# Designing a nanobody against ribosomal silencing factor RsfS

The target, RsfS from Bacteroidales: MDIAKKELETIAMAMLDKRAKNVISLDLRKIGTAIADYFVICNADSTTNVAAICDNIEKEMEEKCGRSVVRMQGKENAFWVIMDYADIVIHIFQTQYREFYRLEDLWADAVKTDYKDDEPDGE

The starting nanobody: QLQLVESGGGLVQAGGSMRLSCAASGSISSAIMGWHRQAPGKQRELVAAIYGDIIDYDDSVKGRFTISRDNTKNTVYLQMNSLKVEDTAVYYCARNTLDGYTLYEYWGQGTQVTVSS

Co-folded model of the target and the binder:
Amino acid sequence: MDIAKKELETIAMAMLDKRAKNVISLDLRKIGTAIADYFVICNADSTTNVAAICDNIEKEMEEKCGRSVVRMQGKENAFWVIMDYADIVIHIFQTQYREFYRLEDLWADAVKTDYKDDEPDGE
Amino acid sequence: QLQLVESGGGLVQAGGSMRLSCAASGSISSAIMGWHRQAPGKQRELVAAIYGDIIDYDDSVKGRFTISRDNTKNTVYLQMNSLKVEDTAVYYCARNTLDGYTLYEYWGQGTQVTVSS
């Protein structure tokens, strides 16, 4: 659906604009136990950059999609931040935390989309 | 209400060894348990973590530090060998679980490790 694609792209671009690594989305709609429709996942090497990614996503989702986050967890220490938009749940990890959790392995049946790490800023 | 209590810190000479413990008031068997450290004026950094059989270490401590756990005692350990002055920090234990997409994150109050030259 065009709306979901626009929202996923907005999130992914906001992540890449702040130099997020390993940006992916997981389409969970065919998985009967999933509560959300999509996950979007990335990591960054510092907790400062994790927090910056979180702020940029909030900004871009409000400006481009008119959506505010429903619930946010983990931003205080920023090793693992979850941004809950109900149908889309965003996971932003400090890099070492992502290596432990391996969320894409837990949801191996999901349809995965990778977003380019080396994409220019769009100038 | 889950509580994490670190212990075992203190003063140790460079080259020495020390073992930290983190006692949890509840089960740790399904949690990711991590040791972090924070030196004065620096950001808190992950040192080591364990989830099931998966263990990872920060590059600065590989070969010197060993994380382990005893699920029957709800306790996580950090064995620190060949200690260096730059290992001086407050060491924090953390517990993370994900239930659905709700993150449950708990931190201990920390234990001081001071490595003297």
């Amino acid at each position: 659906m065009d709306i979901a694609k626009k929202e996923l792209e907005t999130i992914a671009m906001a992540m890449l604009d702040k130099r997020a690594k390993n940006v992916i989305s997981l389409d969970l709609r065919k998985i009967g136990t999933a509560i959300a429709d999509y996950f979007v996942i990335c990591n960054a090497d510092s907790t400062t950059n994790v927090a910056a990614i979180c702020d940029n996503i909030e900004k871009e989702m409000e400006e481009k999609c008119g959506r505010s986050v429903v619930r946010m967890q983990g931003k205080e220490n920023a090793f693992w931040v979850i941004m809950d938009y109900a149908d889309i749940v965003i996971h932003i990890f400090q890099t070492q935390y992502r290596e432990f959790y391996r969320l894409e392995d837990l949801w191996a049946d999901a349809v995965k989309t990778d977003y380019k790490d080396d994409e220019p800023d769009g100038e | 209400q889950l509580q994490l209590v670190e212990s075992g810190g203190g003063l140790v000479q460079a080259g020495g060894s020390m073992r930290l413990s983190c006692a949890a008031s509840g089960s740790i068997s399904s949690a990711i348990m991590g040791w972090h450290r924070q030196a004065p004026g620096k950001q808190r950094e992950l040192v080591a973590a364990i989830y099931g059989d998966i263990i990872d270490y920060d590059d600065s401590v590989k070969g010197r530090f060993t994380i382990s756990r005893d699920n029957t005692k709800n306790t996580v350990y950090l064995q620190m060998n060949s200690l260096k002055v730059e290992d001086t920090a407050v060491y924090y234990c953390a517990r993370n679980t994900l239930d659905g997409y709700t993150l449950y994150e708990y931190w201990g109050q920390g234990t001081q490790v001071t490595v003297s030259s």

The site is rich in aromatic side chains. A helical stretch of the target presents Tyr97, Phe100 and Tyr101 beside the polar Gln96 and Glu99. Strands supply Trp80, Ile82, His91, Arg71 and Gln73, and loops add Ile35 and Phe79. The nanobody meets this surface with its three CDR loops and part of its framework.

Every structure and every effect on binding described here is computed, not measured. Residues are numbered sequentially along each chain, not by an antibody scheme, and each variant is built on and compared with the best design so far.

Variant 1. Ala49Gly, in CDR2, outperforms the start in silico by a wide margin and is carried forward. Alanine rests against target Phe100, whereas glycine hardly reaches it. Binder Ile32 gains contact with target Tyr97, and binder Tyr101 gains a hydrogen bond to the backbone of target Ala36. Removing the methyl group may give Phe100 room and let the surfaces settle together.

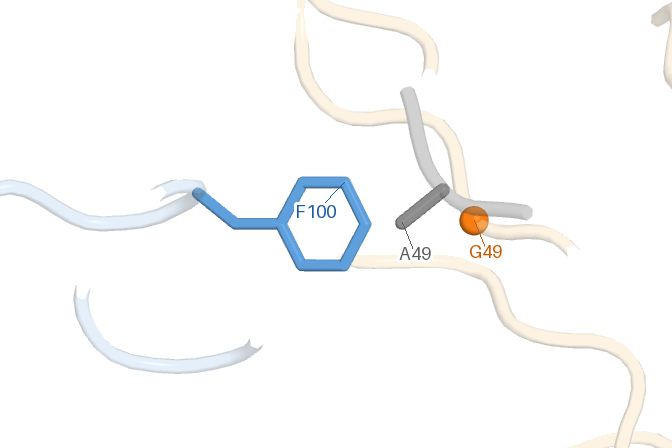
Ala49Gly beside target Phe100, with the old side chain in gray, the new in orange and the target in blue. Each close-up shows one of several predicted models, with close polar atoms joined by dashes; the description keeps to bonds found in a majority of the models.

Variant 2. Asp56Asn/Leu98Tyr is predicted to be helpful, and both swaps stay. In CDR2, position 56 trades a hydrogen bond to target Gln96 for one to Glu99, shedding a negative charge near that acid. In CDR3, Tyr98 keeps leucine's contacts with target Trp80 and Tyr101 and extends to Ile82 and His91. Either change could account for the gain.

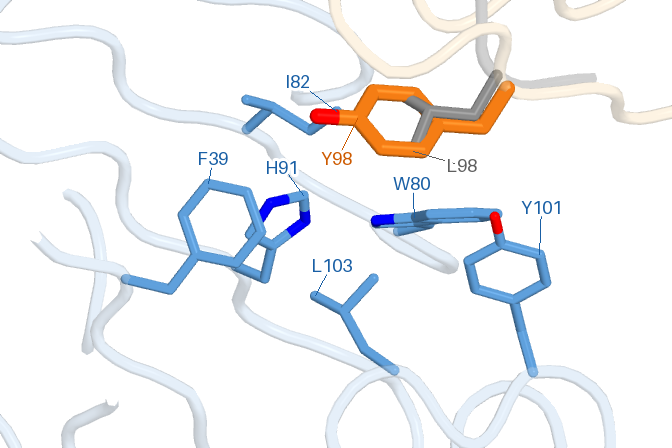
Leu98Tyr among target Trp80, Ile82, His91 and Tyr101.

Variant 3. Tyr98Met underperforms badly in silico. Methionine touches the same four target residues, so the partners alone do not explain the loss, though binder Ile32 and Leu46 each lose a contact. A flat, rigid ring probably fits this largely aromatic patch better than a flexible chain.

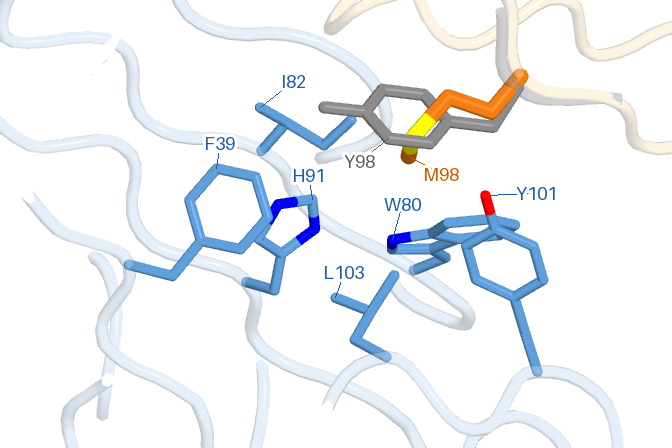
Tyr98Met with target Trp80, Ile82, His91 and Tyr101.

Variant 4. Gly49Ala/Tyr51Asp/Asn56Leu is predicted to be very harmful. The methyl group returns against target Phe100, Asp51 loses tyrosine's contact with target Tyr101, and Leu56 gives up the hydrogen bond to target Glu99 while leaning on Gln96. Undoing the first swap is a likely contributor, but the three effects cannot be separated.

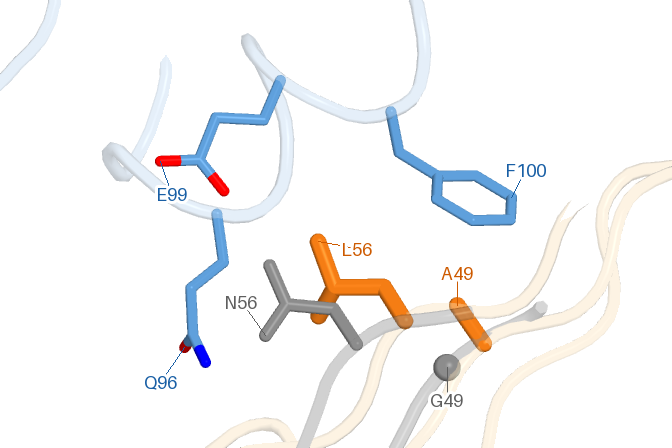
Asn56Leu and Gly49Ala near target Gln96, Glu99 and Phe100.

Variant 5. With Gly49Ala/Asn56Asp/Thr97Asp, the design underperforms heavily in silico. Ala49 again meets target Phe100, and Asp56 replaces the hydrogen bond to target Glu99 with a nearby like charge, which should repel. Binder position 97 has no lasting contact with the target before or after.

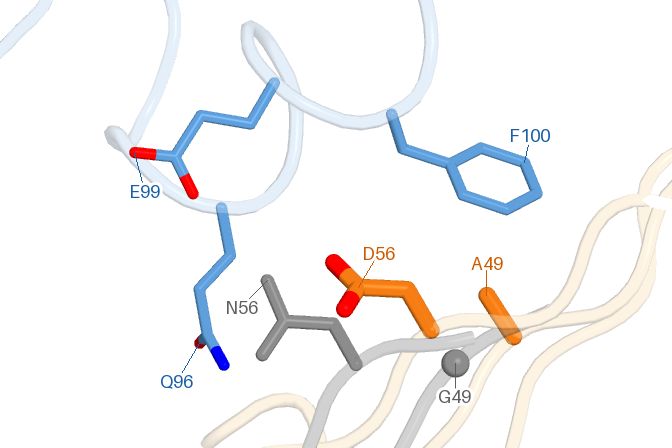
Asn56Asp and Gly49Ala near target Gln96, Glu99 and Phe100.

Variant 6. Ile32Leu, in CDR1, is predicted to be harmful. Isoleucine spans target Trp80, Tyr97 and Phe100, while leucine keeps the last two and exchanges Trp80 for target Tyr101. The side chains are the same size, so the position of the branch seems to matter.

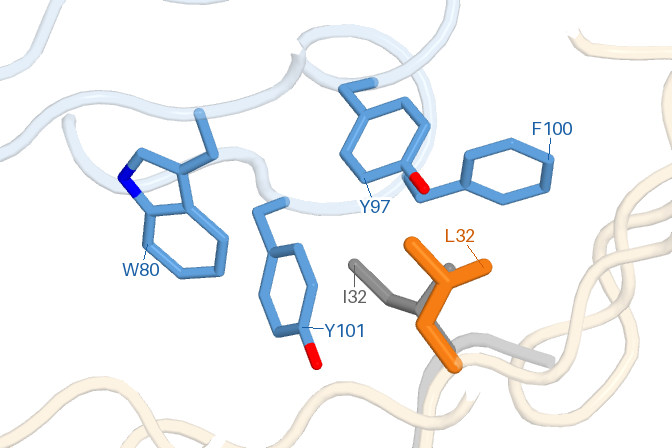
Ile32Leu among target Trp80, Tyr97, Phe100 and Tyr101.

Variant 7. Tyr51Thr/Tyr101Arg underperforms in silico by a large margin. Arg101 forms a salt bridge with target Asp84 and hydrogen bonds to the backbone of Ile35 and Ala86, but loses tyrosine's contacts with target Arg71. The short Thr51 leaves target Phe100 and only grazes target Tyr101. The new polar bonds apparently cannot make up for what the pair gives away.

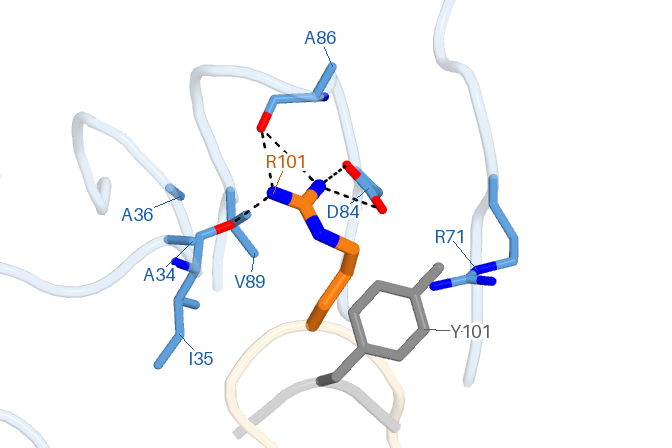
Tyr101Arg with target Ile35, Arg71, Asp84 and Ala86.

Variant 8. Together, Gly49Ala/Ile55Thr/Asn96Ile are predicted to be harmful. Ile96 in CDR3 lies against target Trp80 and Tyr97, where asparagine only brushed Tyr97, and position 55 makes no steady contact either way. The extra packing looks useful, but any benefit may be masked by Ala49 returning against target Phe100.

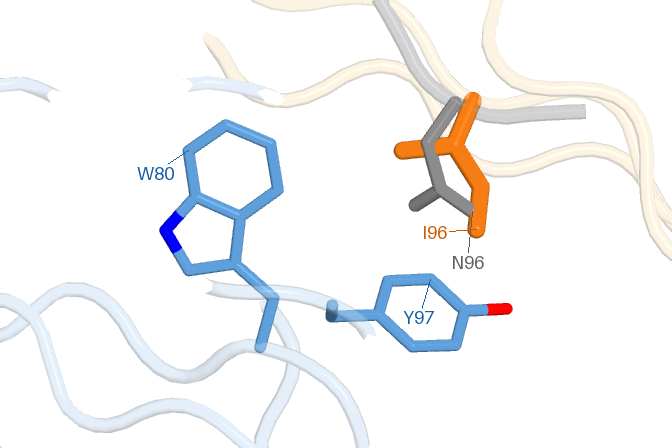
Asn96Ile beside target Trp80 and Tyr97.

Variant 9. Gly100Ile, in CDR3, strongly underperforms in silico. Isoleucine makes fuller contact with target Ile35 than glycine does, while binder Ile32 shifts from target Tyr97 to Tyr101. The contacts offer no clear cause, though the loop may need a backbone shape that glycine adopts more easily.

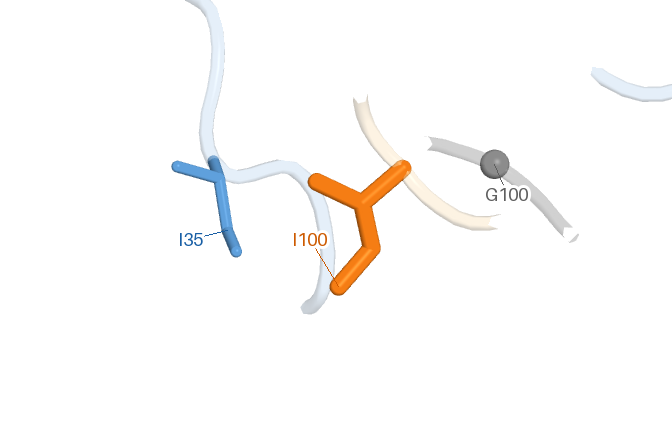
Gly100Ile next to target Ile35.

Variant 10. Tyr51Phe/Glu105Asn is predicted to do harm. Phe51 retains the ring contacts with target Phe100 and Tyr101, and Asn105 loses only a faint touch on target Asn77. The missing hydroxyl or the missing charge could matter, but the contacts leave this unexplained.

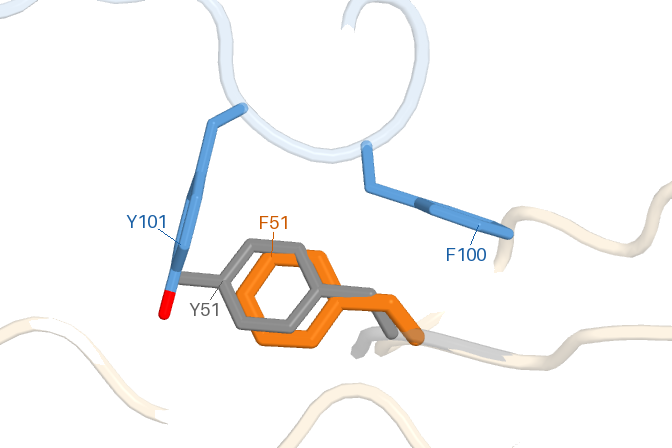
Tyr51Phe beside target Phe100 and Tyr101.

Variant 11. Gly49Ala/Tyr98Met/Tyr101Asp underperforms severely in silico. The nanobody cannot be placed reliably on the target, so there are no new contacts to read. Ala49 and Met98 have each fared poorly already, which leaves the role of Asp101 unknown.

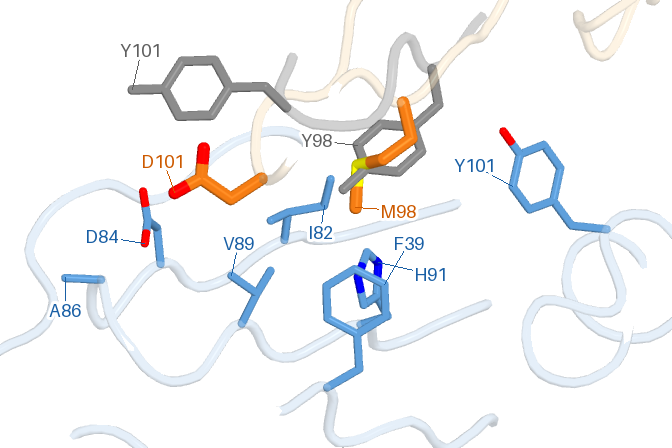
Tyr98Met and Tyr101Asp with target Ile82, Asp84, His91 and Tyr101.

Variant 12. Ile50Thr, in CDR2, is predicted to be harmless, but brings no clear gain and is not kept. Both side chains only skim target Phe100, which may be why a smaller, more polar residue makes little difference.

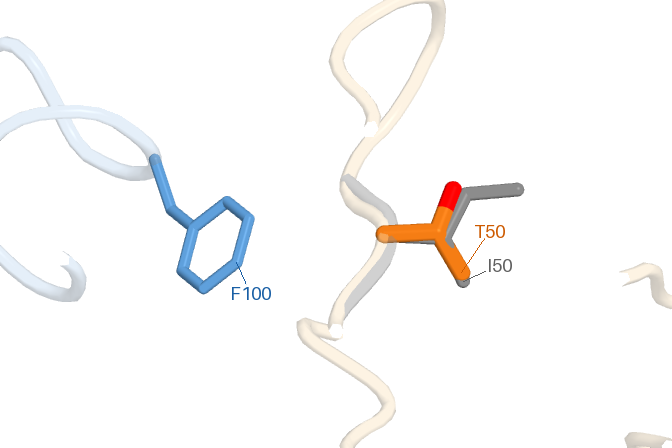
Ile50Thr near target Phe100.

Variant 13. Asn96Gln performs about level with the best design so far in silico, so asparagine stays. The longer amide reaches target Tyr97, lying against it and forming a hydrogen bond. The cost of taking a polar group out of water may cancel that gain.

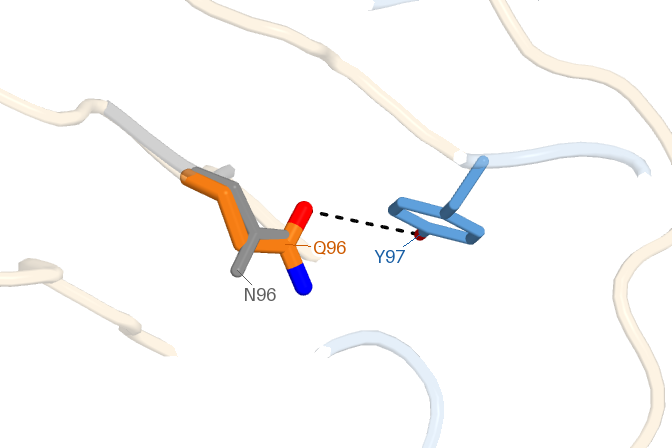
Asn96Gln beside target Tyr97.

Variant 14. Tyr51Pro/Ile54Arg/Thr102Glu is predicted to be highly harmful, and no dependable arrangement of the complex emerges. The swaps replace two side chains that cover target Phe100, along with the threonine that hydrogen bonds to target Arg71. Proline might also distort CDR2, but no single swap can be blamed.

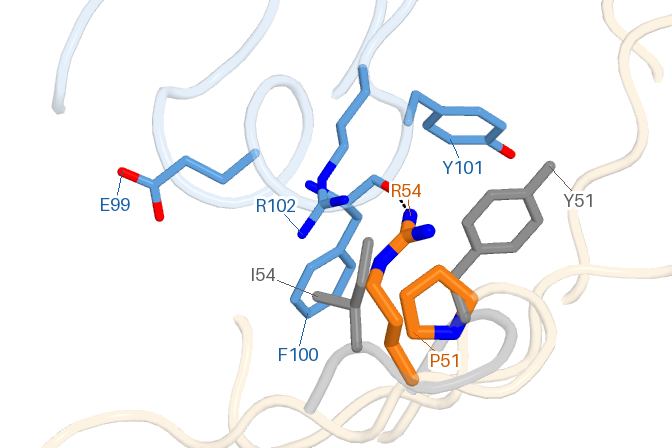
Ile54Arg and Tyr51Pro with target Glu99, Phe100, Tyr101 and Arg102.

Variant 15. Gly49Arg greatly underperforms in silico, leaving the nanobody's position uncertain. If even alanine crowds target Phe100, a long, charged side chain presumably has nowhere to go.

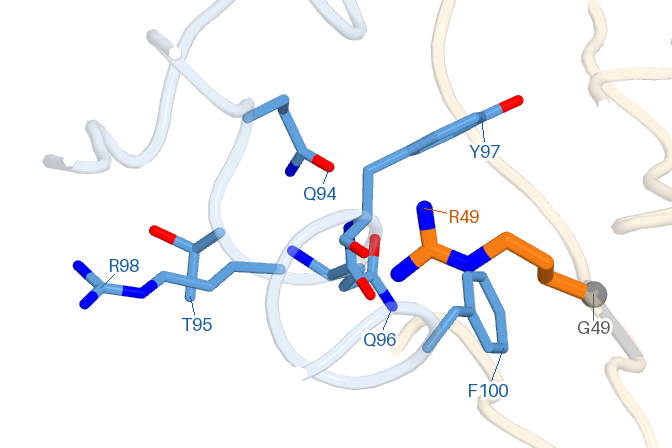
Gly49Arg laid onto the earlier design's pose, near target Gln96, Tyr97 and Phe100.

Variant 16. Asn56Phe/Asn96Leu/Tyr101Val outperforms the best design so far in silico and takes its place. Phe56 gives up the hydrogen bond to target Glu99 and lies against target Gln96 and Phe100. Leu96 reaches target Trp80 and Tyr97. Val101 drops tyrosine's contacts with target Ile35 and Arg71, and its backbone bonds to Gln73 instead. More nonpolar cover for the target's rings is a plausible reason, though the credit belongs to the trio.

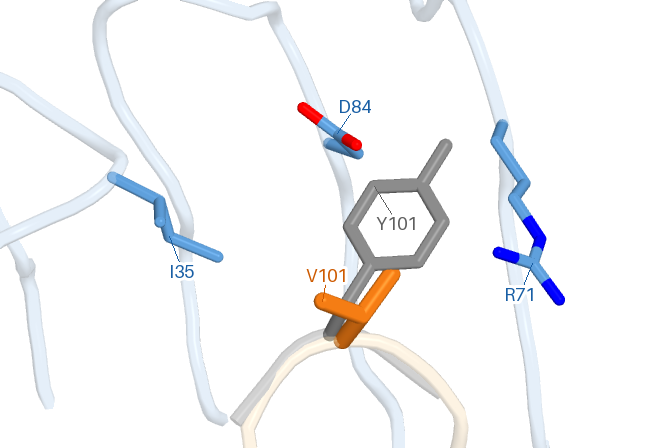
Tyr101Val with target Ile35, Arg71 and Asp84.

Variant 17. Ile32Leu/Ile50Leu/Phe56Pro is predicted to be very harmful. Both leucines keep the partners of the isoleucines they replace, while Pro56 holds on to target Phe100 but loses target Gln96. Proline may strain the backbone, and Ile32Leu was already unfavorable alone.

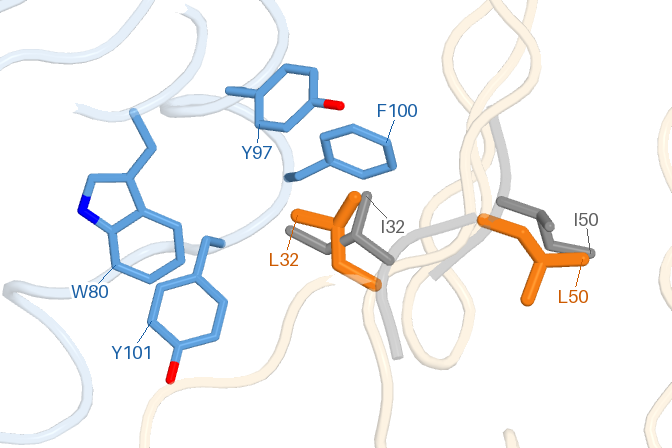
Ile32Leu and Ile50Leu among target Trp80, Tyr97, Phe100 and Tyr101.

Variant 18. Gly49Tyr/Ile54Val underperforms sharply in silico. The nanobody shifts, with Tyr49 meeting target Tyr97 and Val54 moving from target Phe100 to target Leu103. Binder Ile32, Gln43 and Leu46 each lose a contact. Bulk at position 49 probably pushes the surfaces out of register, although Val54 may contribute.

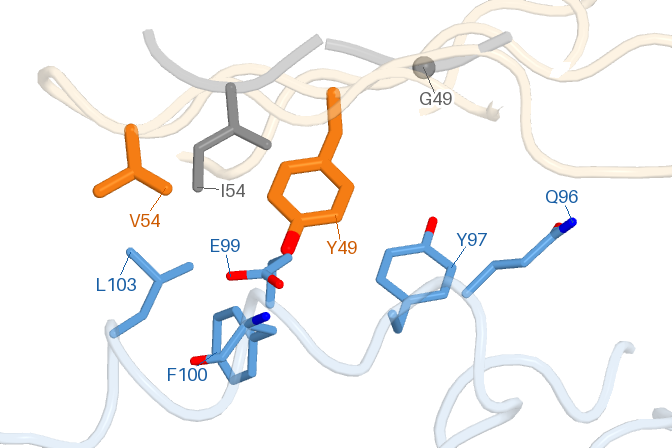
Gly49Tyr and Ile54Val with target Tyr97, Phe100 and Leu103.

The best design overall is variant 16, which far outperforms the start in silico. Its net changes are Ala49Gly/Asp56Phe/Asn96Leu/Leu98Tyr/Tyr101Val, and its interface is predicted with confidence.

Its sequence: QLQLVESGGGLVQAGGSMRLSCAASGSISSAIMGWHRQAPGKQRELVAGIYGDIIFYDDSVKGRFTISRDNTKNTVYLQMNSLKVEDTAVYYCARLTYDGVTLYEYWGQGTQVTVSS

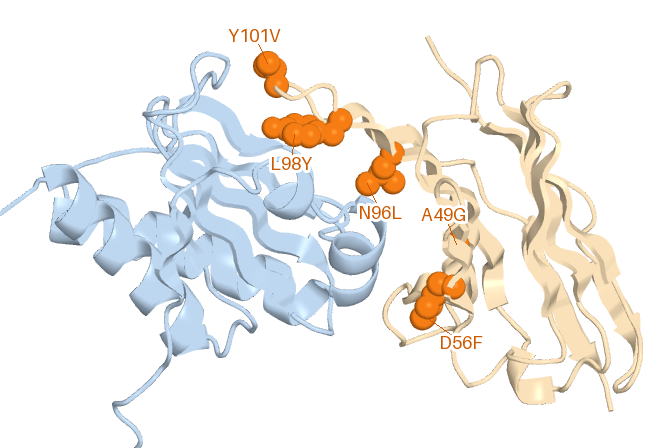
The final complex, with the target in pale blue, the binder in pale orange and side chains that differ from the start as orange spheres.

For this target, the predictions favor a close-fitting, largely nonpolar cover over its aromatic residues. Binder Ile32, Leu46, Tyr51, Ile54 and Phe56 surround target Phe100, with Gly49 apparently leaving it room. Tyr98 spans target Trp80, Ile82, His91 and Tyr101, and Leu96 bridges target Trp80 and Tyr97. Single swaps give the firmest support to glycine at binder positions 49 and 100, tyrosine at 98 and isoleucine at 32. The hydrophobic residues at 56, 96 and 101 are supported only as a set.

Hydrogen bonds ring this modelled core: binder His36 to target Tyr97, Gln43 to target Thr48, Thr102 to target Arg71, Glu105 to target Asn77, and the backbones of Val101 and Leu103 to target Gln73. Framework His36 and Trp107 also cover target Phe79.

The predictions argue against adding a side chain at binder position 49, bulk at 100 or a flexible chain in place of the ring at 98. Less firmly, since these changes come with other swaps, they discourage replacing Tyr51, putting proline in CDR2 or placing an acid near target Glu99. An added hydrogen bond or salt bridge is no guarantee of a predicted gain, so the fit around the rings should come first.